Substitutions in a minibinder against a putative prophage protein from Bartonella

The target was a putative prophage protein from Bartonella.

Target sequence: MSNGMPWIRFHLYDWISGTDGMTLEQRGAYMTLLVRMYDKKAPIKTDFQTLARACNCSQKKFATIVEYLMRNDKLIEIDGGLWNTRVEEELNNFSEELDNFTSNNNEEKEVKYVN

Starting binder sequence: SDNERLARRVLRRVKRLLRRIRRIRFRNRRLSRRQKRRVIRLARRAIRLIKRYLRRIGFDDEWFAALMVAFQDVVELVETGAENGVIVIFLLPD

Predicted starting complex, target first:
Amino acid sequence: MSNGMPWIRFHLYDWISGTDGMTLEQRGAYMTLLVRMYDKKAPIKTDFQTLARACNCSQKKFATIVEYLMRNDKLIEIDGGLWNTRVEEELNNFSEELDNFTSNNNEEKEVKYVN
Amino acid sequence: SDNERLARRVLRRVKRLLRRIRRIRFRNRRLSRRQKRRVIRLARRAIRLIKRYLRRIGFDDEWFAALMVAFQDVVELVETGAENGVIVIFLLPD
Repeated sequence: MSNGMPWIRFHLYDWISGTDGMTLEQRGAYMTLLVRMYDKKAPIKTDFQTLARACNCSQKKFATIVEYLMRNDKLIEIDGGLWNTRVEEELNNFSEELDNFTSNNNEEKEVKYVN
Repeated sequence: SDNERLARRVLRRVKRLLRRIRRIRFRNRRLSRRQKRRVIRLARRAIRLIKRYLRRIGFDDEWFAALMVAFQDVVELVETGAENGVIVIFLLPD
């Protein structure tokens, strides 16, 4: 079922402008959480002790960073889990593109032999 | 297992094409018209390999279908001149 996504689209400008003003620790935790969201394709309900370990910081510091990220609209809470609206948009776009390719199979360009 | 062997062979070929694409894009901040055409040709070749595989197995491989979409996205980004800071990051197994 979840073999992981074989690719992601990364918007460089969104990262640069969205993380402007963050500390290194805030950026590191933010990226770590985003990667886990892409990998899981669902909100992160993992306990803070485990997430702090993944970010290589104390649980107290991690909680403070999460509060900052939520206050600055980088994280939202869905069903008791941490989520991100850009991750959701990219996963939805991916699903739509996948559906379009599978639906248009009969209208696809012919598969050519490889020399 | 026959399908697993075929899938691994297709992935190896796709990875070779991807490495060639990365070599062109890594060395150049901006792609010339010729380099854009080469990247598009390589990406479309990857799409064709994956489509042939999917047809043979009855389109029952969502992971490879997703991988095909990645190469279509590469084609679209290059064709639109999307040096607007969007890149495709591949997460392929060894």

Every structure and outcome here reflects how a prediction model saw the interface, and none was measured in a lab.

1. Arg44→Thr, in the binder's second helix, left the prediction about where it was for the starting design. Neither arginine nor threonine held a steady contact with the target, which probably explains why the charge and length of this side chain mattered so little. Binder Ala65 picked up a contact with target Leu98, to no evident benefit. The starting design remained the incumbent, meaning the best design so far.

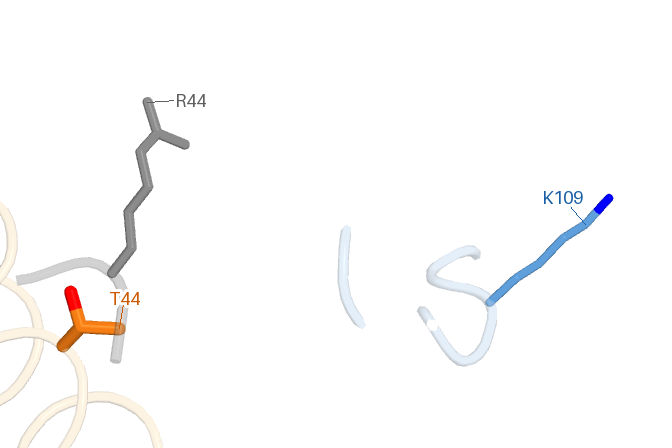
Binder Arg44→Thr with target Lys109, showing the old side chain in gray, the new one in orange and the target in blue. These views use one predicted model apiece and draw its polar contacts as dashes; the description keeps to bonds found in a majority of the models.

2. Met68→Ala, in the binder's third helix, was favored by the calculation. Methionine had rested against target Phe101, and the much shorter alanine still reached that ring, while binder Lys51 gained a contact with target Asn105. A plausible reading is that a methyl group was enough here, and that removing the long, flexible side chain let the binder settle more comfortably against the target helix. Ala68 was carried forward in the new incumbent.

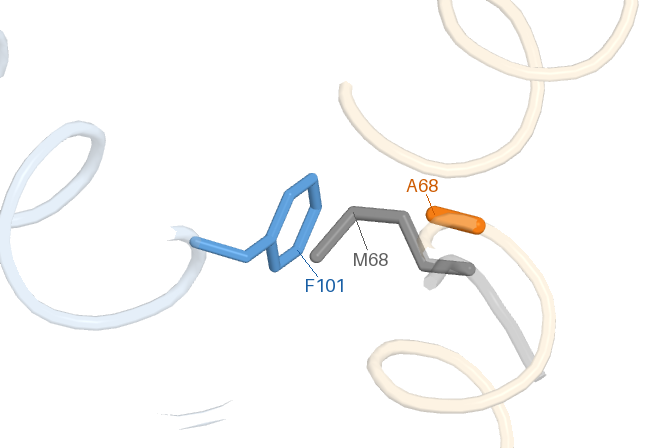
Binder Met68→Ala with target Phe101.

3. Trp63→Thr, in the third helix, was predicted to bind more weakly than the incumbent. The tryptophan had covered Ser2 and Pro6 in the target's N-terminal loop, whereas threonine only grazed target Met1. Binder Val86 also lost its contact with target His11. Aromatic rings pack well against proline, and a small polar side chain probably could not replace that broad surface. Trp63 stayed.

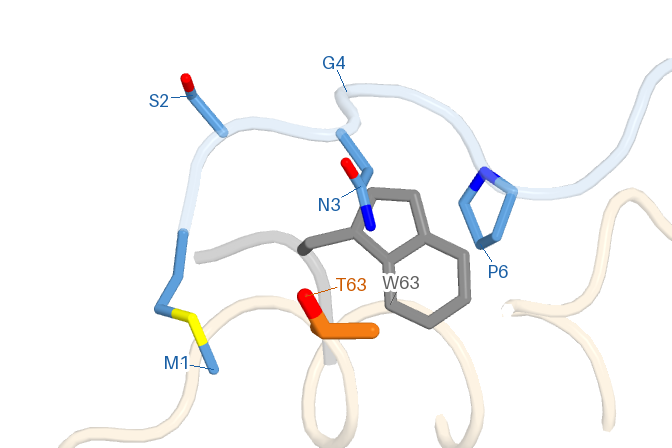
Binder Trp63→Thr with target Met1, Ser2, Asn3, Gly4 and Pro6.

4. Ile87→Phe, in the binder's strand, made little difference to the calculation. Both residues formed a backbone hydrogen bond with target Phe10, but phenylalanine gave up the isoleucine's contact with target Leu12. This suggested that the pairing of the two backbones mattered more at this position than the exact fit of the hydrophobic side chain. The incumbent kept Ile87.

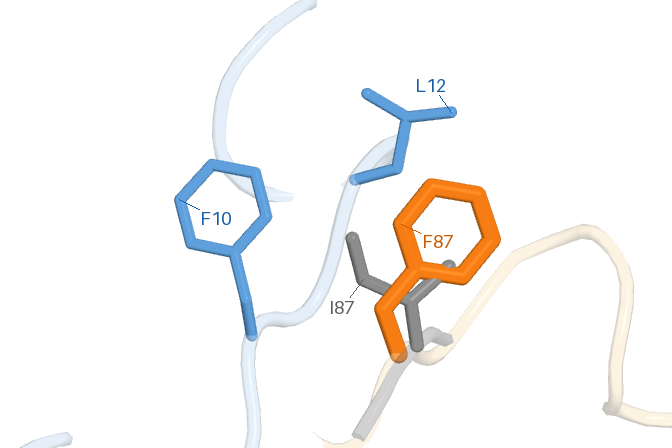
Binder Ile87→Phe with target Phe10 and Leu12.

5. For Asp73→Gln, in the third helix, the predicted effect was positive. Aspartate had lain against target Trp7 and formed a salt bridge with target Arg9, but it also sat near the negative charge of target Glu97. Glutamine kept the Trp7 contact and hydrogen-bonded to Arg9. Between target residues of opposite charge, a neutral amide can engage one without repelling the other, which may have outweighed the lost salt bridge. The contact between binder Lys51 and target Asn105 also disappeared. Gln73 joined Ala68 in the incumbent.

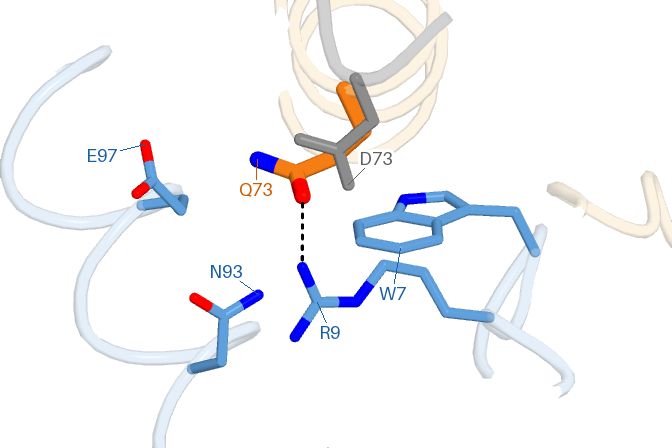
Binder Asp73→Gln with target Trp7, Arg9, Asn93 and Glu97.

6. Ala66→Gly/Ala70→Leu, both in the third helix, was strongly disfavored by the calculation. Ala66 had fitted against target Pro6 and Phe94, with a hydrogen bond from its backbone to target Trp7. Glycine made only glancing contacts and lacked that bond. Leu70 touched Trp7 as alanine had, but binder Val69 and Gln73 lost their packing against it, and binder Val86 came off target Arg9. New contacts with target Phe94, Glu97 and Phe101 did not compensate. Glycine may have loosened the helix, or leucine may have crowded the tryptophan; this step could not separate the two. Neither was kept.

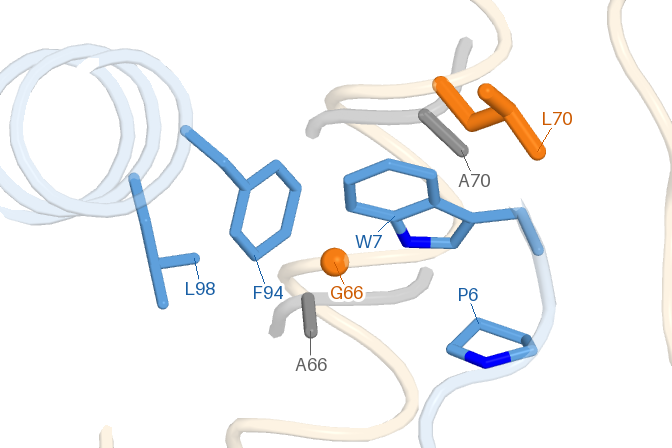
Binder Ala66→Gly/Ala70→Leu with target Pro6, Trp7, Phe94 and Leu98.

7. Val88→Glu/Ile89→Trp, at adjacent strand positions, was predicted to bind much more weakly. Glutamate still lay against target Trp7. The new tryptophan kept the backbone hydrogen bond and packing with target Ile8 but lost the contact with target Phe10. Elsewhere, binder Val69 left Trp7, binder Phe90 met it, and binder Gln73 engaged target Glu97. Placing a charge where valine had covered an aromatic ring could have been costly, as could the extra bulk at position 89, but neither substitution was isolated. The incumbent was unchanged.

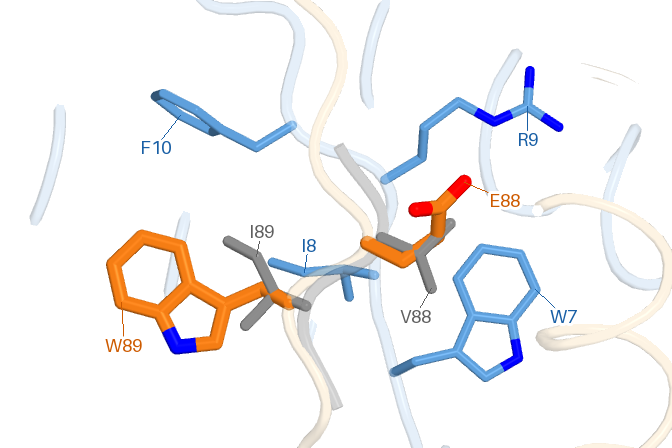
Binder Val88→Glu/Ile89→Trp with target Trp7, Ile8, Arg9 and Phe10.

8. Ala66→Leu came out about level with the incumbent. Leucine preserved the contact with target Pro6 and the backbone hydrogen bond to target Trp7, while exchanging target Phe94 for target Leu98. Binder Val69 lost its own contact with Leu98. The position evidently had room for a larger side chain, but the added carbons seemed only to redistribute the packing. Ala66 was retained.

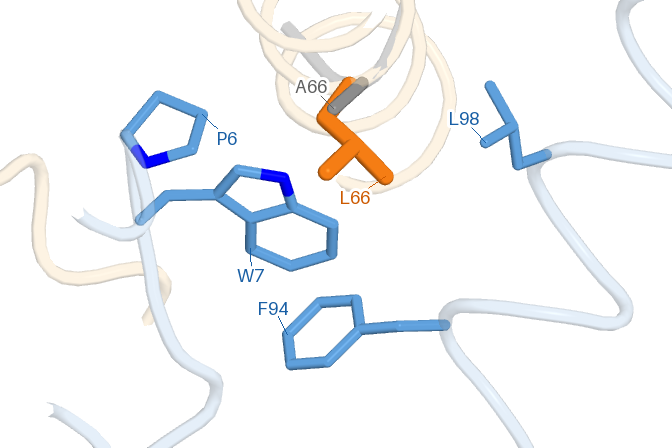
Binder Ala66→Leu with target Pro6, Trp7, Phe94 and Leu98.

9. Leu54→Phe/Ala70→Gly, in the second and third helices respectively, was predicted to bind more tightly. Phenylalanine met target Phe101, as leucine had, while glycine only brushed target Trp7, against which alanine had packed. Binder Asp60 gained a hydrogen bond to target Asn105 and a salt bridge with target Lys109. Binder Trp63 reached target Met1 but lost a hydrogen bond to the backbone of target Gly4, and binder Leu91 came off Trp7. Aromatic packing at Phe101 or extra room around Trp7 could each have helped, so the credit belonged to the pair. Both substitutions entered the incumbent.

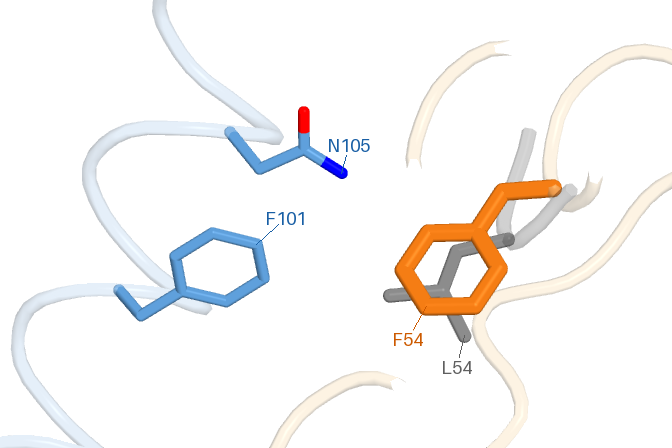
Binder Leu54→Phe with target Phe101 and Asn105.

10. Val88→Arg had a large negative predicted effect. Arginine maintained the contact with target Trp7 but also lay against target Arg9, bringing like charges together, and binder Leu91 lost its packing against target Pro6. Binder Gln73 gained a hydrogen bond to target Glu97. Repulsion probably contributed, although the variant carrying glutamate here in step 7 had also fared badly. An inference that fits both is that this site suited a compact hydrophobic side chain better than a charge of either sign. Val88 stayed.

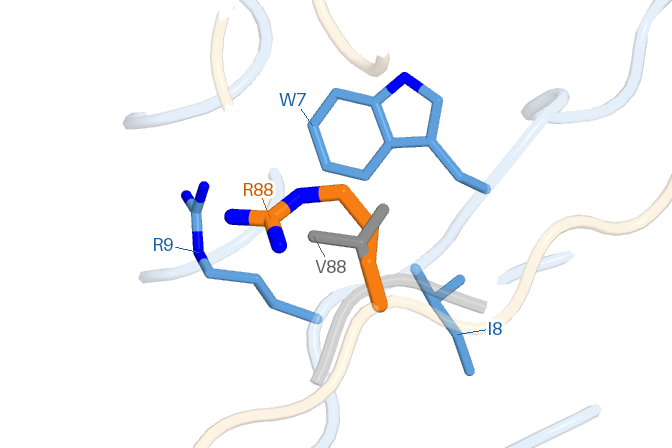
Binder Val88→Arg with target Trp7, Ile8 and Arg9.

11. Glu76→Asp/Phe90→Ser, in the third helix and the strand, was heavily disfavored by the calculation. Aspartate remained near the like charge of target Glu97, just as glutamate had. Phenylalanine had covered target Trp7, whereas serine hardly reached that residue or target Pro6. Binder Leu91 moved onto Trp7, but binder Trp63 lost target Ser2 and binder Gln72 lost target Phe101. Removing the aromatic ring looked the likelier cause, though the paired change left that unproven. Both substitutions were dropped.

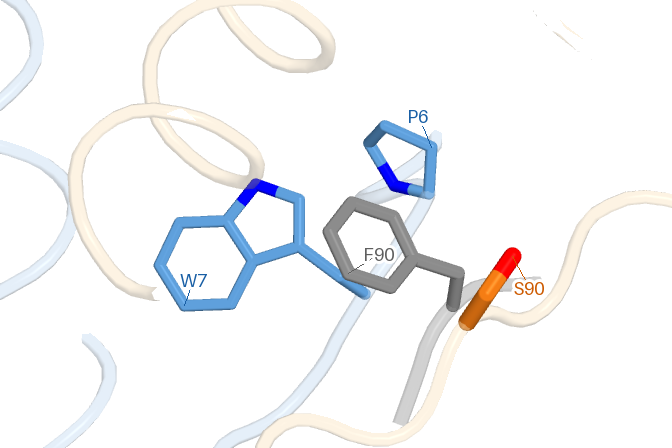
Binder Phe90→Ser with target Pro6 and Trp7.

12. With Ala7→Thr, in the binder's first helix, the predicted effect was negligible. Alanine had made only marginal contact with target Met1, and threonine had no consistent target partner. At the fringe of the interface there was presumably little to gain or lose, and the incumbent stood.

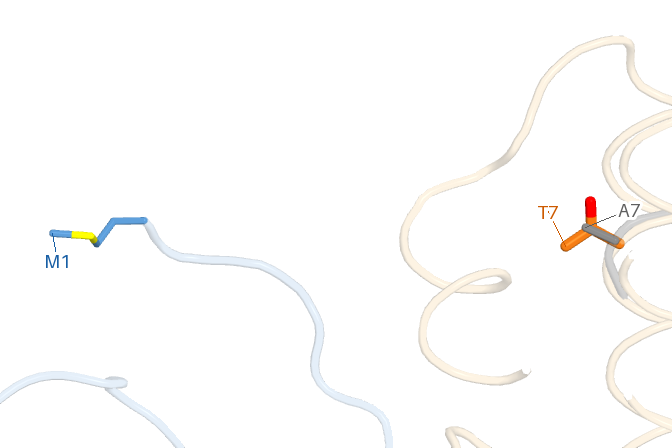
Binder Ala7→Thr with target Met1.

13. Ile89→Val was neither favored nor disfavored. Valine kept the backbone hydrogen bond with target Ile8 but lost the side-chain packing against target Ile8 and Phe10. Like isoleucine, valine is beta-branched and well suited to a strand, so preserving the backbone pairing may have been sufficient. Ile89 remained in the incumbent.

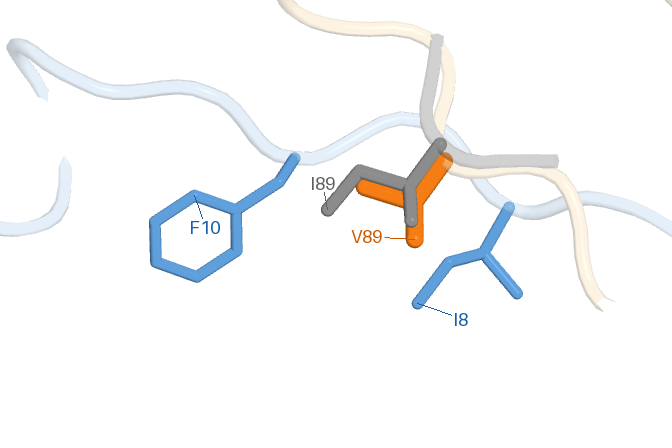
Binder Ile89→Val with target Ile8 and Phe10.

14. Gly70→Ile was predicted to bind far more weakly. Isoleucine packed against target Trp7, which glycine had scarcely reached, and binder Leu91 also gained a contact there. However, binder Val69 and Gln73 both lost their packing against that ring, as they had with Leu70 in step 6. This time the substitution stood alone, supporting the inference that bulk at position 70 pushed the tryptophan away from its partners on the helix. A closer contact for one residue can come at the expense of its neighbors. Gly70 was kept.

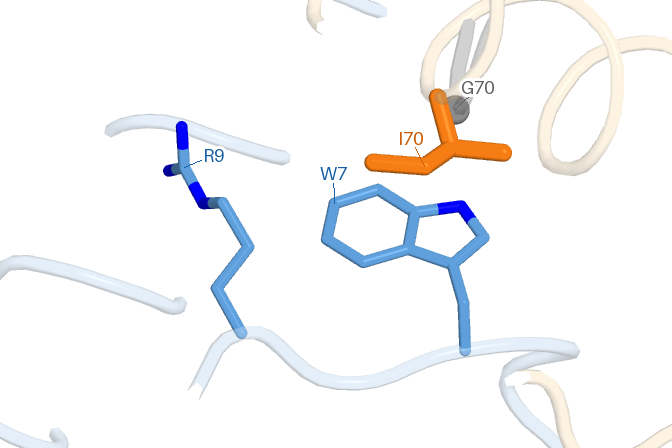
Binder Gly70→Ile with target Trp7 and Arg9.

15. Ile89→Phe left predicted binding essentially unchanged. Phenylalanine reproduced the isoleucine's backbone hydrogen bond with target Ile8 and its packing against target Ile8 and Phe10. Together with step 13, this indicated that the position accepted both smaller and larger hydrophobic residues, though it did not settle whether tryptophan alone would fit. The incumbent again kept Ile89.

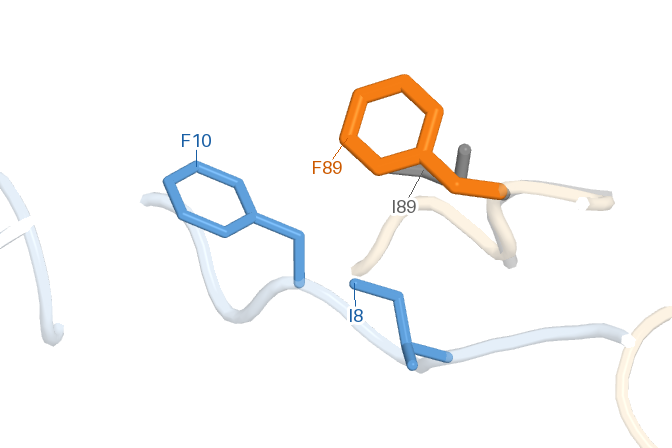
Binder Ile89→Phe with target Ile8 and Phe10.

16. Glu62→Tyr, near the start of the third helix, was roughly neutral in the calculation. Glutamate had only skimmed target Leu98, while tyrosine settled against both that residue and target Gly4. The contacts did not explain why the additional packing brought no benefit. The substitution was not carried forward.

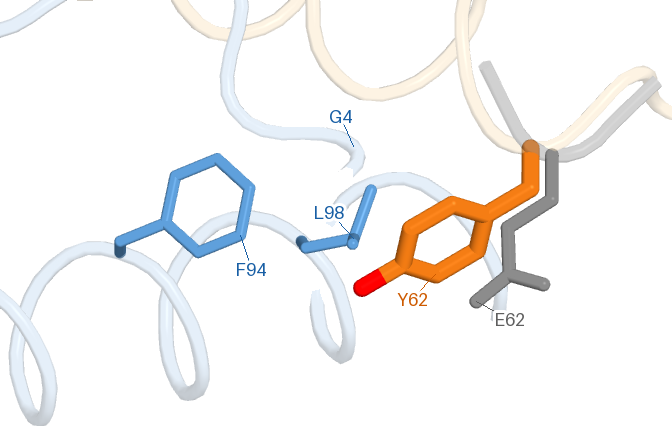
Binder Glu62→Tyr with target Gly4, Phe94 and Leu98.

17. Lys51→Leu, in the second helix, was predicted to bind about as well as the incumbent. Leucine kept the contact with target Phe101 but could not form the lysine's salt bridge with target Glu108. Binder Phe54 also came off Phe101, and binder Trp63 off target Ser2. These interactions appeared dispensable in this setting; salt bridges open to water often contribute little. Lys51 stayed.

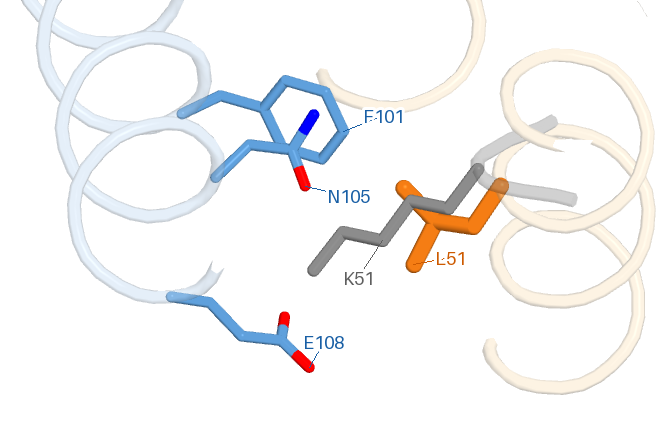
Binder Lys51→Leu with target Phe101, Asn105 and Glu108.

The best design overall was the incumbent from step 9, carrying Leu54→Phe/Met68→Ala/Ala70→Gly/Asp73→Gln. The calculation strongly favored it over the starting design, and its interface was predicted with confidence.

Final binder sequence: SDNERLARRVLRRVKRLLRRIRRIRFRNRRLSRRQKRRVIRLARRAIRLIKRYFRRIGFDDEWFAALAVGFQQVVELVETGAENGVIVIFLLPD

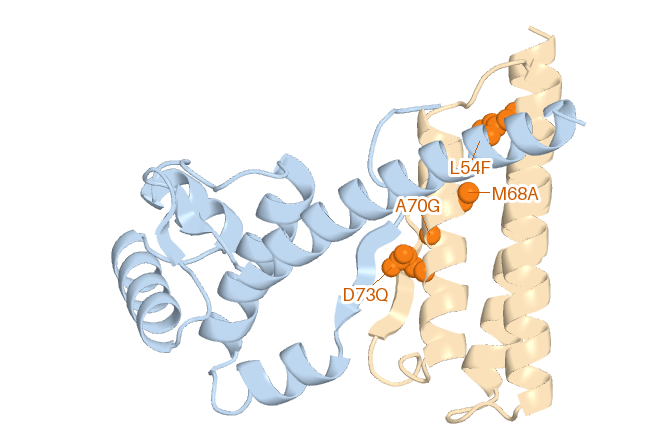
The whole final complex, with the target in pale blue, the binder in pale orange and the side chains that differ from the start as orange spheres.

Against this target, the predictions favored a binder that paired a strand with the target's N-terminal segment and laid a helix across target Trp7 and Phe101. Binder Gly85, Ile87, Ile89 and Leu91 made backbone hydrogen bonds with target Leu12, Phe10, Ile8 and Pro6, respectively. With that pairing intact, position 87 accepted isoleucine or phenylalanine, and position 89 accepted either of those or valine. The strand positions facing target Trp7 seemed more demanding: the predictions preferred compact, nonpolar valine at 88 and, on the evidence of a paired substitution, an aromatic ring at 90.

On the binder's helices, the predictions favored a large aromatic residue at 63 against target Pro6, a small residue at 68 against target Phe101, and a neutral hydrogen-bonding residue at 73 between target Arg9 and Glu97. Position 70 did best when small, with glycine favored in combination with Phe54, while position 66 accepted alanine or leucine. The substitutions tried at binder positions 7, 44, 51 and 62 mattered little. The changes to avoid, according to the calculation, were bulk at 70, charge at 88, a small polar residue in place of Trp63 and, less certainly, the same in place of Phe90.